Engineer: How does a binder grip a surface where lysines and arginines sit among aromatic rings and strand edges? That is the problem posed by the uncharacterized 21.1 kDa protein from the mobD-ri intergenic region of phage T4.

Target: MMSEAKRLVLEVSPLFGELAIEKVNNMYRLTQEDDMLYFTPSEIVRLTQIEYAYTDKIVSINDEHKIHFYSSCPGFNIKSESMCLSINNWDNFITNIKYFYDSTKRKHNLKWFKKCNAIITNSCNQNDETILNVSKCYEEGDVVSIRQIDDFRSHIITLKKEEAIALKTYLDSVIPTMISK

Starting 85-residue minibinder: GIYFYPSRDPNVRLKFSFDHTANNGDRYEIFVTAILQGEYVHVDLELVDEEGDTYENNFVIPKGDRSDDELVELIVRIVKEELDQ

Structure prediction before any mutation:
């Protein structure tokens, strides 16, 4: 029943105490000293989509829970009513939240958005990945996507079938002439 | 409602989430990242149900003359129709 009940210490601070996350039934609970905040799985995913703000800013996770960013310091708060979590390091916090979520979630086989076979090619330098896949295109036929993703941006080239055929024809003609080392 | 997120990637045109209860009663939160490149919008999806199970998929939309509001409406409609089948 509680076979995957786990607890992860996210941060230890002399000033704010121990911050931890644990899964309680189908909820996630963040605790720091006497403060305690509960999140649904989707709210944890939502939290991981939020980007750190270098300015004074309040960002809602849901109607109840808000993140407070401050221009004066790298630390931030997550607040709800009288509860307040004080956290020093955004990157470590998010990395550990993602890790904990991934280790406790259940992944389903996806069935209803059919995806054509994807070809994934790791032919980039150390910092890039090149991914090839076929995707359904709304109101048009399928397309081939050539996607390259680095730390800062996604770049995608999209080919209709006829363009993919033209690319193949060109590559067939030039590959025999290429010099490799 | 629909919750919008910022993105550091300038090619991400829209990043948002919304809720849907499918006709069979299953409830999902759907997280959407829409990337505009050339004439196409690439839509990446992550769906999370009430039990925390996740589902991933993608599809593509020709941009055409659609506004951001029209893109959001279309993406939401496509996903809901798929879930309601």
């Amino acid at each position: 029943m509680m076979s995957e009940a786990k607890r992860l210490v996210l941060e230890v601070s002399p000033l704010f105490g121990e911050l931890a996350i644990e899964k309680v039934n189908n909820m996630y609970r963040l605790t720091q000293e006497d403060d305690m905040l509960y999140f649904t799985p989707s709210e944890i995913v939502r939290l991981t989509q939020i980007e750190y703000a270098y300015t004074d800013k309040i960002v809602s996770i849901n109607d109840e829970h808000k993140i407070h960013f401050y221009s004066s310091c790298p630390g931030f708060n997550i607040k709800s009513e009288s509860m307040c979590l004080s956290i020093n390091n955004w990157d470590n916090f998010i990395t550990n939240i993602k890790y904990f979520y991934d280790s406790t979630k259940r992944k389903h086989n996806l069935k209803w958005f059919k995806k054509c076979n994807a070809i994934i090619t790791n032919s980039c330098n150390q910092n890039d990945e090149t991914i090839l896949n076929v995707s359904k295109c709304y109101e048009e036929g399928d397309v081939v996507s050539i996607r390259q993703i680095d730390d800062f941006r996604s770049h995608i080239i999209t080919l209709k079938k006829e363009e993919a055929i033209a690319l193949k024809t060109y590559l067939d003609s030039v590959i025999p002439t290429m010099i490799s080392k | 409602g629909i919750y919008f997120y910022p993105s550091r990637d300038p090619n991400v045109r829209l990043k948002f989430s919304f809720d849907h209860t499918a006709n069979n009663g299953d409830r999902y939160e759907i997280f959407v990242t829409a990337i505009l490149q050339g004439e196409y919008v690439h839509v990446d999806l992550e769906l999370v149900d009430e039990e925390g199970d996740t589902y991933e998929n993608n599809f593509v939309i020709p941009k055409g003359d659609r506004s951001d509001d029209e893109l959001v409406e279309l993406i939401v409609r496509i996903v809901k129709e798929e879930l309601d089948q």

Analyst: Every structure and outcome here is computed rather than measured. Each mutant is built on, and compared with, the best design so far: the template.

Engineer: Is Y to R at position 3 worth it?

Analyst: Probably, yes. A gain in binding is predicted, and this becomes the template. The tyrosine, in strand 1, has no steady partner, whereas arginine lies against target R46. That packing may outweigh the repulsion between like charges.

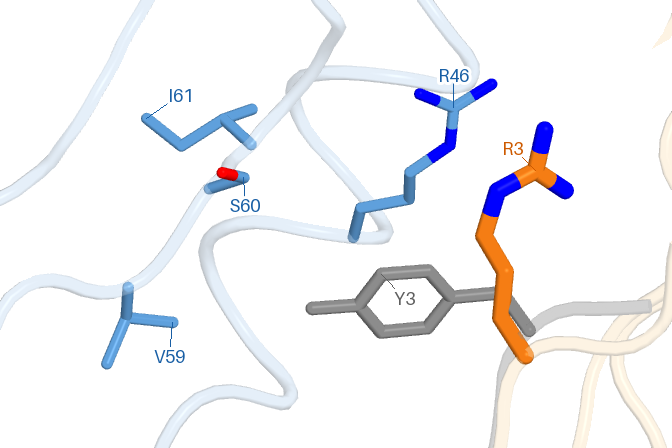
Y to R at position 3 near target R46, with the old side chain gray, the new orange and target residues blue. The close-ups each come from a single predicted structure, whose polar contacts are dashed; some don't hold up in repeat predictions, and the text doesn't count them.

Engineer: Is E to V at position 56 an upgrade or a downgrade?

Analyst: A predicted downgrade, so the template stays. In strand 5, valine touches target K107 and N109 and makes backbone hydrogen bonds with H108 and L110. These apparently fail to repay the loss of glutamate's salt bridge to K107.

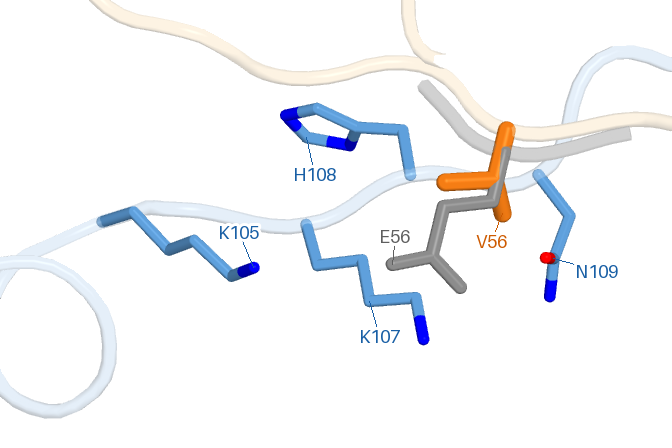
E to V at position 56, with target K107, H108 and N109.

Engineer: How do P to D at position 6 and D to W at position 9 affect complex formation?

Analyst: They are predicted to leave it about the same, and neither loop change is kept. Position 6 touches target E51 either way. Tryptophan hydrogen-bonds to the backbone of target F152 but gives up R153 and S154, perhaps an even trade.

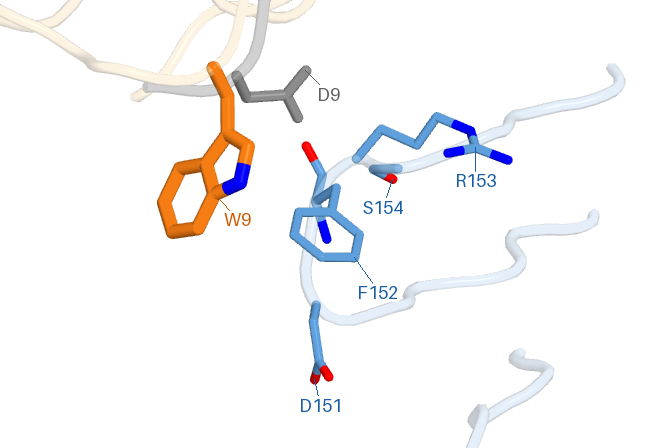
D to W at position 9, with target F152, R153 and S154.

Engineer: Are D to N at position 53 and T to S at position 54 worthwhile?

Analyst: Probably, yes. Predicted binding improves, and both enter the template. In strand 5, asparagine keeps the hydrogen bond to target H108 but loses the R106 salt bridge, while serine preserves the backbone pairing. Binder H42 and E46 gain hydrogen bonds to target S145 and Y101, which may help, though neither change can be credited alone.

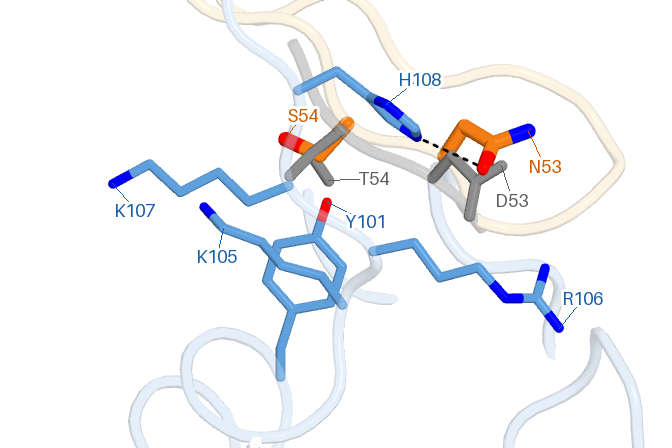
D to N at position 53 and T to S at position 54, with target R106 and H108.

Engineer: E to I at position 56 with N to D at position 58: upgrade or downgrade?

Analyst: Neither; a sideways move is predicted, and the template stands. Isoleucine trades salt bridges with target K105 and K107 for a backbone bond with L110. Aspartate adds a salt bridge to target K114, possibly compensating.

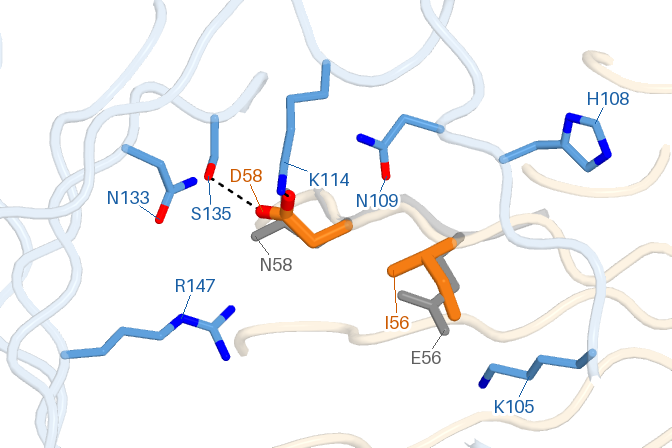
E to I at position 56 and N to D at position 58, with target K105, H108 and K114.

Engineer: Predict the outcome of V to Y at position 60 with I to L at position 78.

Analyst: Complex formation is expected to be essentially unaffected, so neither is kept. Tyrosine retains strand 5's backbone pairing and adds a hydrogen bond to target S145. However, the helix's leucine loses target F113, and binder D9 releases target S154.

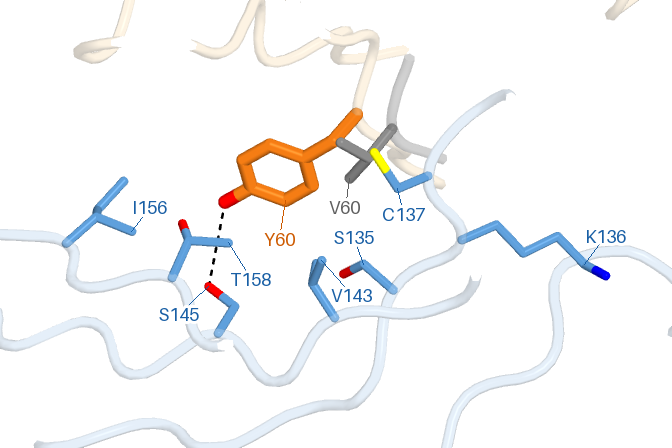
V to Y at position 60, with target C137, V143 and S145.

Engineer: I'm considering N to D at both positions 53 and 58. Worth it?

Analyst: Probably not; binding is predicted to fall slightly, and the template stays. The aspartates form salt bridges with target R106 and K115, but binder R3 and E29 stop packing against target R46. Extra charge pairing appears insufficient here.

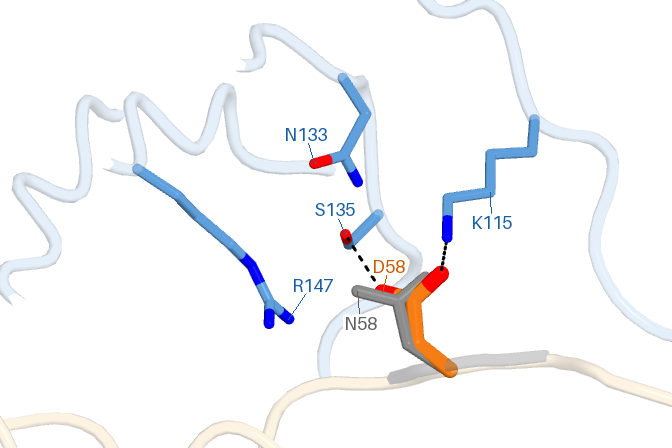
N to D at position 58, with target K115 and S135.

Engineer: Is F to W at position 31 with F to Q at position 59 an upgrade or a downgrade?

Analyst: A large predicted downgrade, so both are dropped. In strand 3, the bigger ring shifts from target S42 toward Q49. In strand 5, glutamine swaps aromatic packing against target F113 for a hydrogen bond to K136's backbone. Either could be responsible.

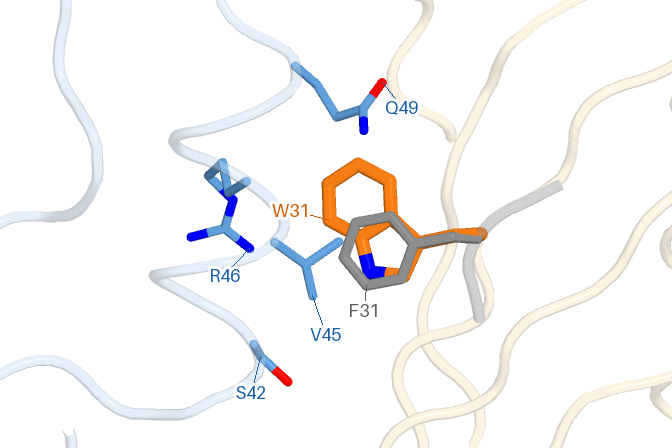
F to W at position 31, with target S42, V45, R46 and Q49.

Engineer: What does F to Y at position 31 do to complex formation?

Analyst: It is predicted to be strongly disfavoured, so phenylalanine stays. Tyrosine still meets target S42, V45 and R46, and adds a hydrogen bond to S42's backbone. Those contacts don't explain the drop, though burying a hydroxyl against this helix may be costly.

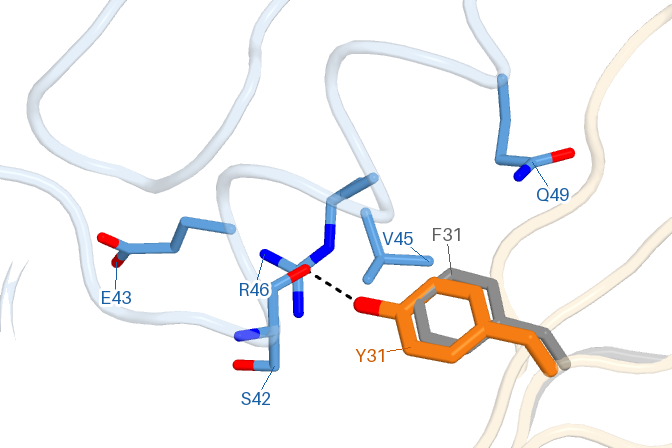
F to Y at position 31, with target S42, V45 and R46.

Engineer: Is E to I at position 56 with N to D at position 57 worth making?

Analyst: Probably. A slight binding gain is predicted, and both join the template. Isoleucine again exchanges salt bridges for backbone pairing. Where asparagine bonds to target L110's backbone, aspartate bonds to that of K111, W112, F113 and K114. A carboxylate plausibly suits this loop's amide NH groups.

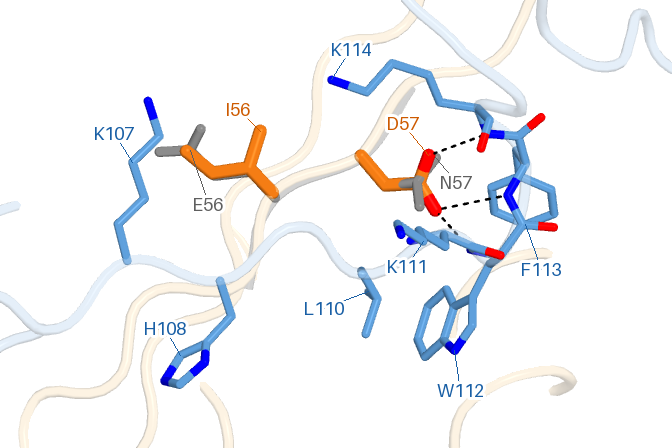
E to I at position 56 and N to D at position 57, with target K107 and L110 through K114.

Engineer: Upgrade or downgrade for D to Q at position 9?

Analyst: Neither, by prediction, and the template is unchanged. Glutamine keeps contact with target F152 but loses R153 and S154, suggesting those loop contacts are dispensable.

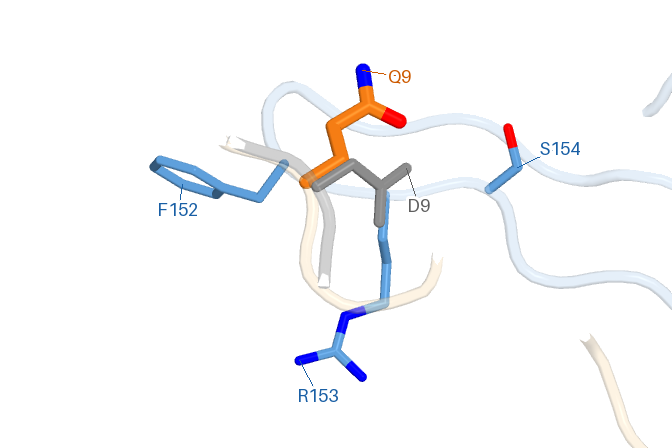
D to Q at position 9, with target F152, R153 and S154.

Engineer: Predict the effect of N to D at position 53 with D to N at position 57.

Analyst: Complex formation is predicted to be disfavoured, so neither reversal is kept. Position 53 regains its salt bridge to target R106 but loses H108. Position 57 gives up its bonds to the target's K111 to K114 backbone for one to L110. Both losses may contribute.

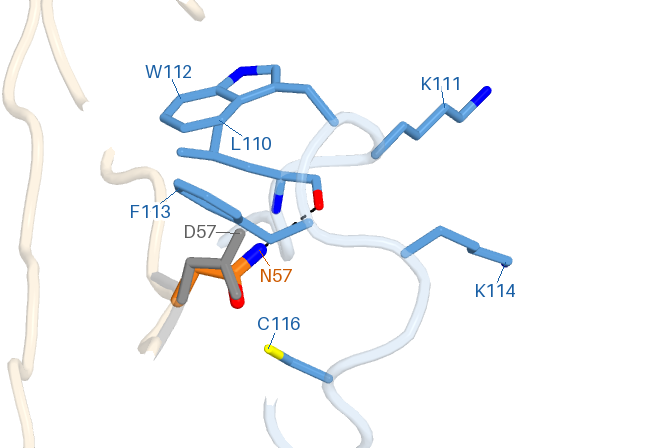
D to N at position 57, with target L110 through K114.

Engineer: Would E to H at position 29 with V to L at position 60 pay off?

Analyst: Probably not; predicted binding falls, and the template holds. Histidine, in strand 3, loses the hydrogen bond to target S42 and the salt bridge to R46. Leucine keeps valine's partners, so the lost acid is the likelier cause, though extra bulk could matter.

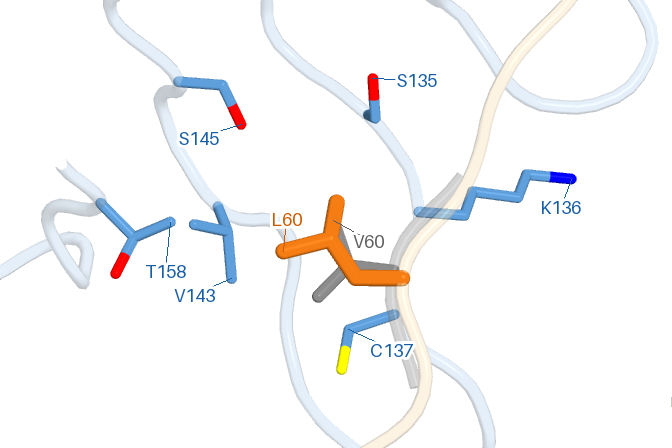
V to L at position 60, with target C137 and V143.

Engineer: Is G to E at position 52 a step up or down?

Analyst: A predicted step sideways, and it isn't kept. Glutamate preserves strand 5's backbone bond with target R106 and adds a salt bridge to K23. Binder D57 loses its bond to target K111, perhaps offsetting that.

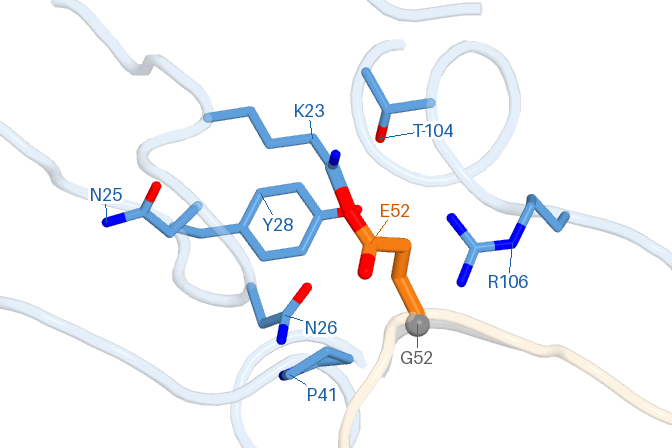
G to E at position 52, with target K23, P41 and R106.

Engineer: Which design comes out best?

Analyst: The template carrying R3, N53, S54, I56 and D57. It is predicted to bind far better than the start, with a confidently modelled interface.

Final sequence: GIRFYPSRDPNVRLKFSFDHTANNGDRYEIFVTAILQGEYVHVDLELVDEEGNSYIDNFVIPKGDRSDDELVELIVRIVKEELDQ

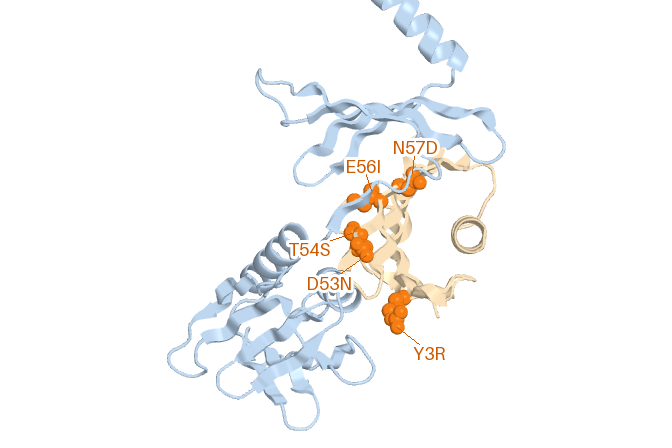
The final complex, with the target pale blue, the binder pale orange and changed side chains as orange spheres.

Engineer: So what does this target want?

Analyst: The predictions favour a strand that pairs with the target's backbone: binder positions 52, 54 and 56 with target R106, H108 and L110, and binder V60 with target K136 and Y138. Along it they favour neutral N53 with small S54, and hydrophobic I56 with acidic D57, each supported only as a pair. Around target R46, they favour arginine at binder position 3, phenylalanine at 31 and probably an acid at 29. Hydrophobic binder residues F59, I78 and L83 cover target W112, F113 and Y138.

They argue against tyrosine at 31, valine alone at 56, and tryptophan at 31 combined with glutamine at 59. Despite the many basic residues at this site, an added salt bridge does not reliably improve predicted binding.